The target is an SGNH hydrolase-type esterase domain-containing protein from the PVC group.

Target sequence: MTIDTFIVRAFALFAGAGLIAAQPASQPTTPPPASPVAPAAPKAVTPEFHEGTQGRHDRFNEISKRGEVRLVFLGDSITQGWEGGGKEIWARRYEARKAANFGVSGDRTEHVLWRLDHGNFDGLKPALIVVMIGTNNTGHRKDPAGETAAGVRAILDRLRAKCPDSKVLLLGVFPRGEKPDDPMRVLNEQVNALIAKLADSTNIFYKDIGAKFLDDKGVLKNDLMPDFLHPNAKGYEVWADAIEADVARLMGETK

Starting minibinder: SLFDDFFDDLSPDVREFLRLFERSFLSDDDGDDGDFDRDAPWKKMEGLSDEDKKKARKLLQYF

Co-folded model of the target and the binder:
Amino acid sequence: MTIDTFIVRAFALFAGAGLIAAQPASQPTTPPPASPVAPAAPKAVTPEFHEGTQGRHDRFNEISKRGEVRLVFLGDSITQGWEGGGKEIWARRYEARKAANFGVSGDRTEHVLWRLDHGNFDGLKPALIVVMIGTNNTGHRKDPAGETAAGVRAILDRLRAKCPDSKVLLLGVFPRGEKPDDPMRVLNEQVNALIAKLADSTNIFYKDIGAKFLDDKGVLKNDLMPDFLHPNAKGYEVWADAIEADVARLMGETK
Amino acid sequence: SLFDDFFDDLSPDVREFLRLFERSFLSDDDGDDGDFDRDAPWKKMEGLSDEDKKKARKLLQYF
Repeated sequence: MTIDTFIVRAFALFAGAGLIAAQPASQPTTPPPASPVAPAAPKAVTPEFHEGTQGRHDRFNEISKRGEVRLVFLGDSITQGWEGGGKEIWARRYEARKAANFGVSGDRTEHVLWRLDHGNFDGLKPALIVVMIGTNNTGHRKDPAGETAAGVRAILDRLRAKCPDSKVLLLGVFPRGEKPDDPMRVLNEQVNALIAKLADSTNIFYKDIGAKFLDDKGVLKNDLMPDFLHPNAKGYEVWADAIEADVARLMGETK
Repeated sequence: SLFDDFFDDLSPDVREFLRLFERSFLSDDDGDDGDFDRDAPWKKMEGLSDEDKKKARKLLQYF
């Protein structure tokens, strides 16, 4: 992929976030009769294919059909980055656990829903599924926290139906933005307050490790997330350390 | 267009950063070279001017 192709992909996501508003041409204003219309379901709960990701989606379906995976990480670019900055930590901590990375960069909740409806996890019975998703609902669209949380709930419902014997570790969405008053930081915190309530202490367990990425003033640590969104290698080690006890316990590992 | 103007203003250093980031976070290539430095995009980012760092961080908000 050339740099110009990368830039075109970035702008396609930028346009999809609604930052390039074009008013459509005028349309007929009044179809009779004017009946009340039920509100459309939020985009966050409406399964949608993520353009340009078919190859990665197909690979996840092949992994799913093999049925040998015991641990799955499900999410967006931050989860996909276990193959990037996190690769050496993943090899040490997760390969022996038969782990698979089901992260797709740029995914919103509706994209994960689409993947689950189109073969992802079909044939898998993992011991544990680690879920972190929603930051792109915040970053691309500034979805109201309730809509993003509904998308997370819909994902969890599908995972429960597909994998009824699996445990789920639901992570709070990581902090983003440098300072604690950053609107995207605050919106992710509002999402986390809602999705924490989705834990049931039997199958779905919630953990928020966000404080591990913050200093004592609530500022996001640049040496862990240099762009204030994506971890570097040190940031992935912080992540792995923060969840190690939960992963071991939920996978049924003995001390 | 706004699209053309924004990307035409990116320095070669920001473009190289984005290429390294794409390899680390956006690629679906299975045959990744084991010699690739997984922190290369962040090392490149550290060397950017303050203005270019701000541009790079803004672009990455979409990924």

All structures and binding outcomes here are computational estimates, and none has been measured.

The short version for binder changes L18->W and W42->M: worse predicted binding than the starting design. In helix 1, L18 rests against target F6, whereas the bulkier tryptophan finds no stable partner. In helix 2, methionine still reaches the same target residues as W42: P226, D227, H230 and N232. The binder shifts, and its E22 and L26 also leave target F6. Either change could be responsible, and neither is kept.

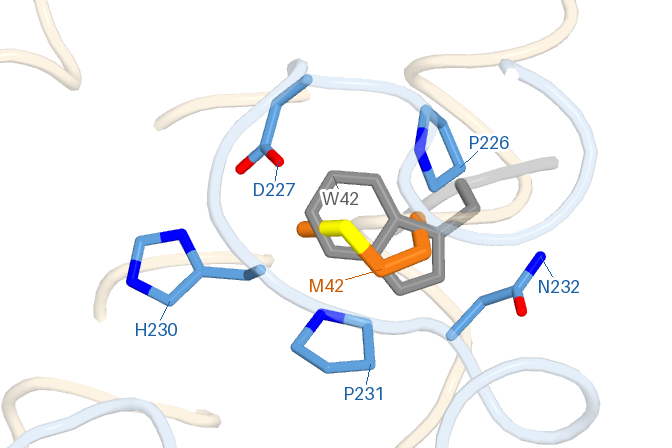
W42->M beside target P226, D227, H230 and N232, with the old side chain gray, the new one orange and target residues blue. Throughout, dashed lines are the polar contacts of just the one model drawn; a bond that most other predictions lack is treated as absent in the text.

The L26->Q plus F63->Q variant is predicted to bind about as strongly as the starting design, which remains the current lead. Binder position 26 loses its contact with target F6. At the binder's C-terminus, glutamine gives up target A10 and L13, but retains F6 and the backbone hydrogen bonds to S77 and G106, and adds a bond to S105. That polar contact may offset some lost hydrophobic packing.

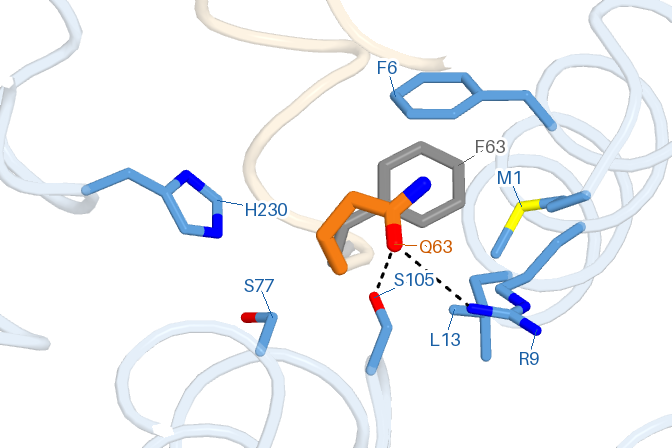
F63->Q with target F6, L13, S77 and S105.

So, W42->F plus Y62->L versus the current lead: the variant is predicted to bind more weakly and is dropped. Phenylalanine covers the tryptophan's patch plus target P231. In helix 3, L62 keeps target F14 and the backbone bond to H140, but trades packing against A17 and H140 for A10. Binder R57 also loses its hold on target P226 and D227, so the cost may arise partly away from the changed positions.

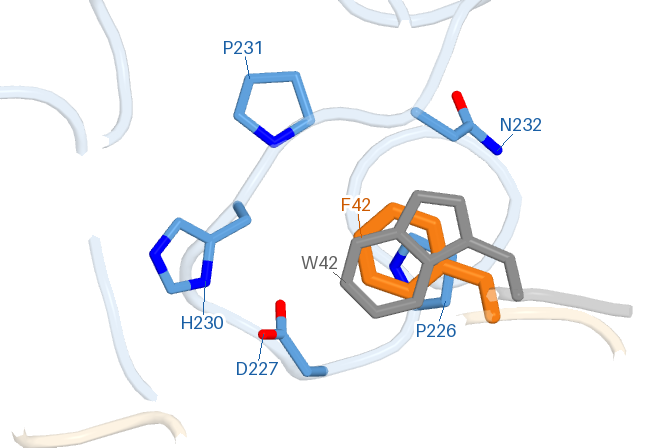
W42->F with target P226, D227, H230, P231 and N232.

In this binder, F25->Y boosts predicted binding. This helix 1 ring still lies against target G81 and H230, and its backbone still bonds to S105, though no longer to Q80. The new feature is a hydrogen bond to the backbone of target P231. Tyrosine's hydroxyl plausibly supplies a polar anchor while preserving the aromatic fit. This variant becomes the current lead.

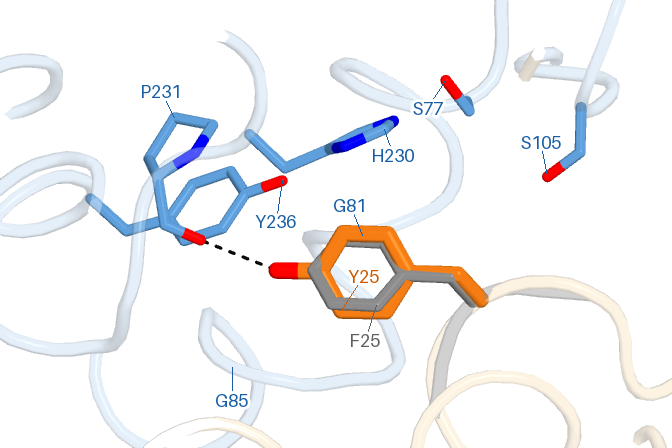
F25->Y with target G81, S105, H230 and P231.

Given L2->V and R57->S, the variant is expected to fall short of the current lead in binding. Binder L2, in the N-terminal loop, only grazes target L19, and valine has no lasting contact. R57 in helix 3 bonds to the backbone of target P226 and lies along D227 and F228, while serine scarcely reaches D227. Losing arginine's reach is the likelier explanation, although the changes are not separated.

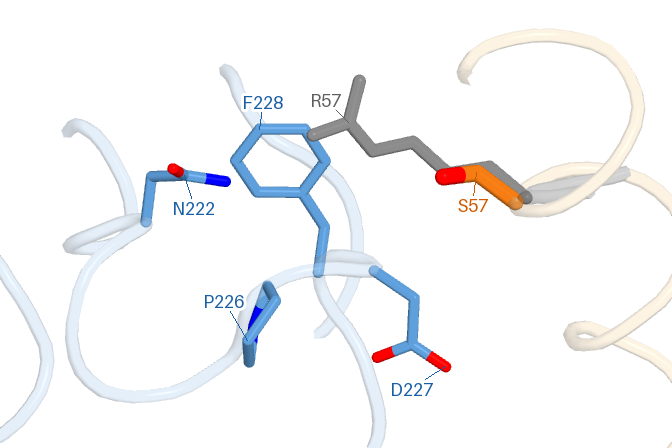
R57->S with target P226, D227 and F228.

For the F63->L variant, the computed verdict is an equivalent binder, so the current lead stays. Both residues make backbone hydrogen bonds to target S77 and G106, and leucine also touches target F6. Backbone bonds need no particular side chain, which may explain the tolerance.

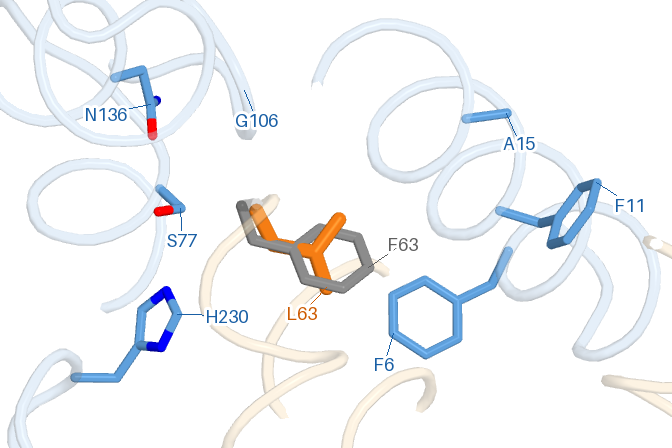
F63->L with target F6, S77 and G106.

The short version for D9->E and Y62->L: no expected change in binding. Binder loop position 9 has no settled partner with either acidic residue. L62 preserves the backbone bond to target H140 and adds nonpolar contact with target F14, without evident benefit. Neither change is carried forward.

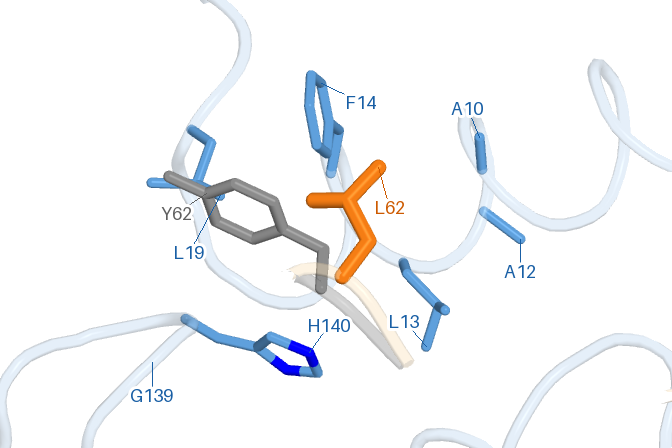
Y62->L with target A10, F14 and H140.

The Y25->R plus R57->I variant is predicted to bind less strongly than the current lead. R25 turns to target S77, giving up the tyrosine's contacts with G81, S105, H230 and P231. I57 still touches target D227 but loses F228, and its side chain cannot donate the hydrogen bond to P226. The binder also moves on the target, consistent with disturbing two anchors together. Both changes are discarded.

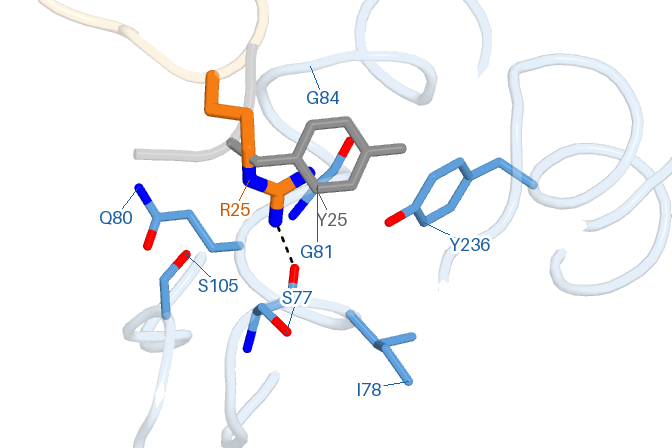
Y25->R with target S77, Q80, G81 and S105.

So, Y62->L alone versus the current lead: they are predicted to bind about the same, and tyrosine stays. Here leucine meets target F14 and loses the backbone bond to H140. The aromatic ring appears dispensable in this background, which makes it hard to blame leucine alone for the earlier setback with W42->F.

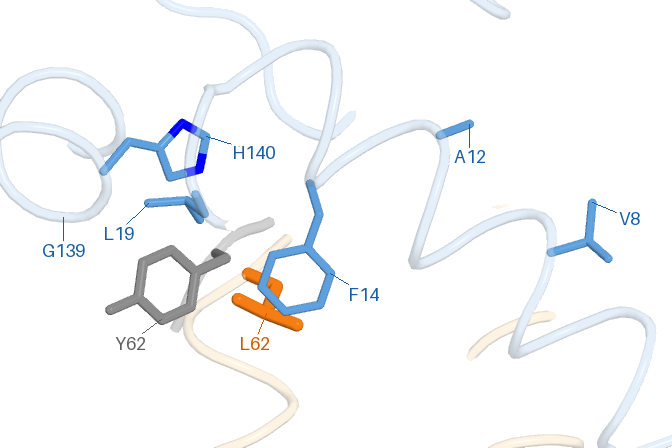
Y62->L with target F14, G139 and H140.

In this binder, F6->V together with L60->Y sharply reduces predicted binding. Beforehand, binder F6 sits in a loop without a consistent target contact, and L60 in helix 3 rests against target D227. Afterward, the binder cannot be placed reliably, so there are no new contacts to interpret. Tyrosine might be too bulky at 60, or valine might undermine the binder's fold, but both are guesses. The pair is rejected.

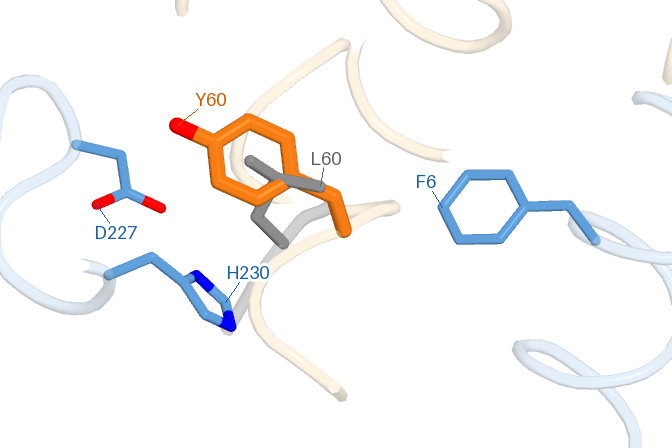
L60->Y with target F6, D227 and H230.

Given G31->N and F63->H, the variant is expected to match the current lead in binding, and it is not adopted. Binder loop position 31 engages nothing on the target either way. H63 keeps the backbone bond to target S77, loses the one to G106, and settles against F6 and R9. These exchanges may roughly cancel.

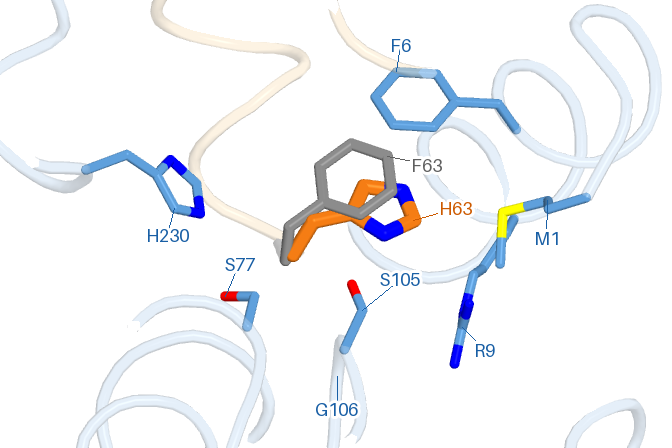
F63->H with target F6, R9, S77 and G106.

For D29->G, the predicted verdict is an equivalent binder. Neither residue at this loop position holds on to the target. The neighboring binder D28 moves from target R56 to R59, exchanging one arginine for another with no apparent consequence. D29 stays.

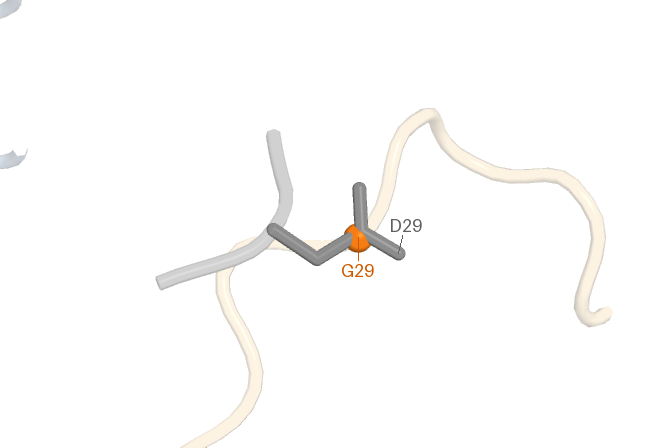
D29->G, with no target residue near enough to be drawn.

The short version for F7->P and D9->E: better predicted binding, and this variant becomes the current lead. The contacts do not explain it. Binder F7 lies against target I7 and F11, while proline has no regular partner, nor does either residue at 9. Binder F3 also loses target F11. Proline may favorably restrict the loop, and D9->E made no difference earlier alongside Y62->L, but F7->P is not tested alone.

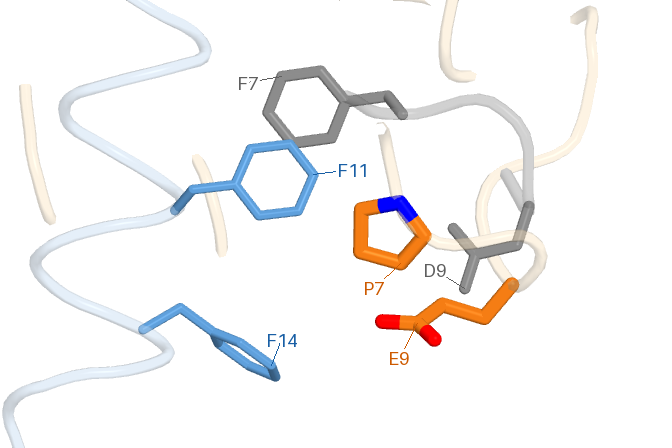
F7->P and D9->E with target F11 and F14, the old binder laid onto the new pose.

The E9->D plus L60->M variant is predicted to bind more strongly, and it takes over as the current lead. The restored aspartate brushes target M1, T2 and I3. Methionine contacts target D227 as leucine does, and binder Y25 gains target G84. A flexible, unbranched side chain may fit position 60 better than leucine or tyrosine, though the gain cannot be assigned to one change.

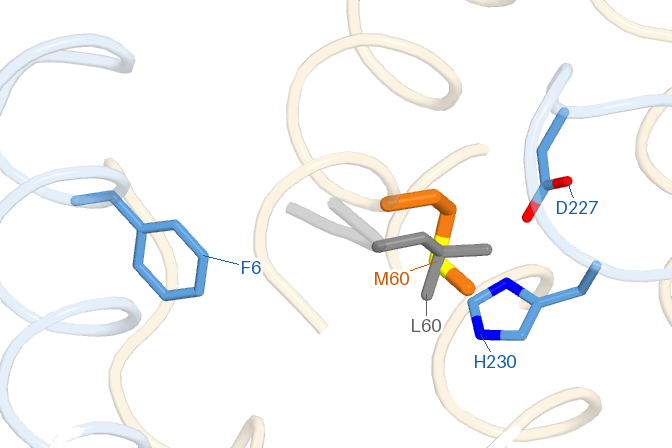
L60->M with target F6, D227 and H230.

So, D13->E plus W42->F versus the current lead: modelled binding is about the same, and neither is kept. Position 13 in helix 1 makes no persistent target contact before or after. F42 retains target P226, D227, H230 and N232, suggesting that a smaller ring can serve here. Its earlier poor showing with Y62->L may reflect that pairing or the older background.

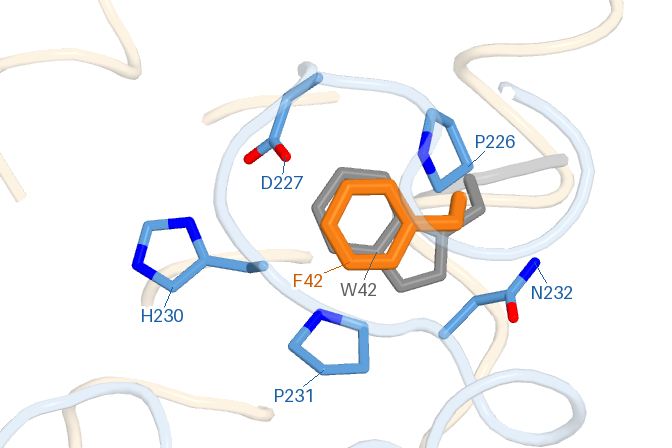
W42->F with target P226, D227, H230 and N232.

In this binder, L26->D with F63->I lowers predicted binding, so the current lead stands. L26 lightly touches target Q80 and S105, and aspartate loses even that. I63 leaves target F14 and only skims N136. Binder Y25 also loses its backbone bond to target Q80 and its packing against G85. Aspartate is a poor helix former and may unsettle its neighbor, but isoleucine could contribute too.

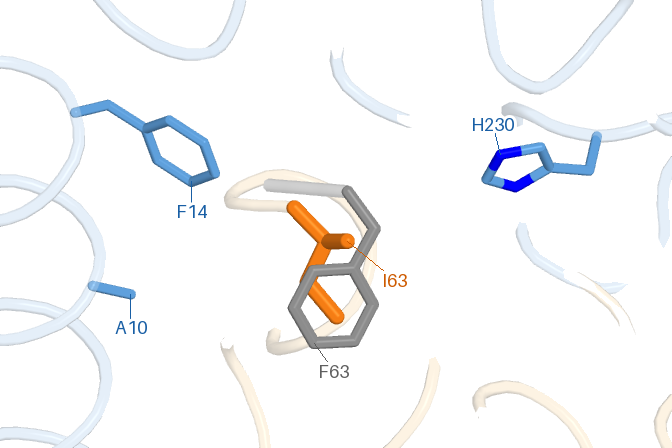
F63->I with target A10, F14 and H230.

Given Q61->K and F63->Y, the variant is expected to equal the current lead in binding. In helix 3, Q61 hydrogen bonds to target R176 and the backbone of D227, whereas lysine makes a backbone bond to H140. Y63 gives up target F14 for backbone bonds to S77, S105 and G106. The binder's tail seems to have comparable alternative arrangements, and neither change is retained.

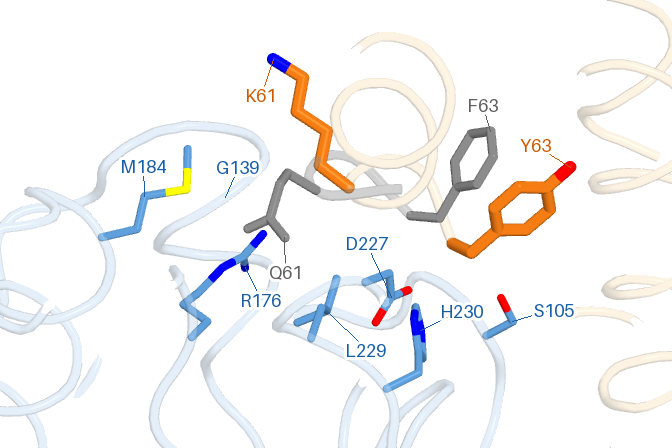
F63->Y and Q61->K with target S105, R176, D227 and H230.

The best design overall carries F7->P, F25->Y and L60->M, with position 9 back to aspartate. It is predicted to bind far better than the start, with a confidently modelled interface.

Final sequence: SLFDDFPDDLSPDVREFLRLFERSYLSDDDGDDGDFDRDAPWKKMEGLSDEDKKKARKLMQYF

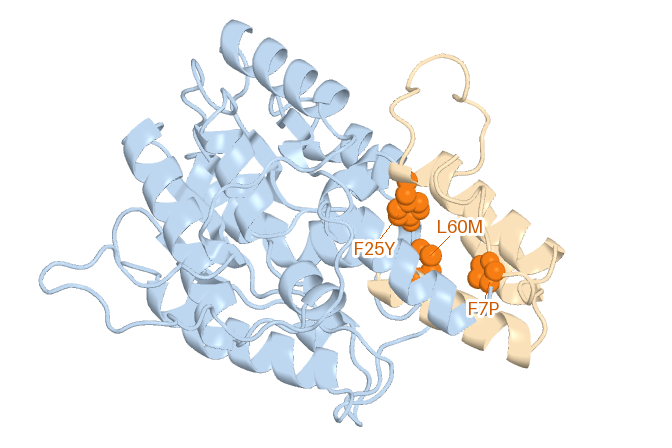
The whole final complex, with the target pale blue, the binder pale orange and side chains that differ from the start as orange spheres.

The predictions favor a binder that grips the target loop from P226 to N232 at several points. The clearest preference is tyrosine at binder position 25, which in the final model lies over target G81, G84 and G85 and hydrogen bonds to the backbones of G85 and P231. Position 42 appears to suit an aromatic ring against target P226, D227, H230 and N232. Position 57 appears to need arginine's length and hydrogen bond donors to reach the backbone of target P226. Methionine is favored at 60, beside target D227. The evidence for those three positions comes from paired changes.

Around that core, binder D28 forms salt bridges with target R56 and R59, and binder K58 with target D4, though neither position is varied. Binder positions 61 to 63 accept several substitutions, and the N-terminal loop does not need a large hydrophobic residue at 7.

The predictions argue against variants that remove R57 or replace the ring at 25 or 42 with a nonaromatic side chain, against L26->D with F63->I, and most strongly against F6->V with L60->Y. They favor preserving the packing around the target loop while offering hydrogen bonds to its exposed backbone.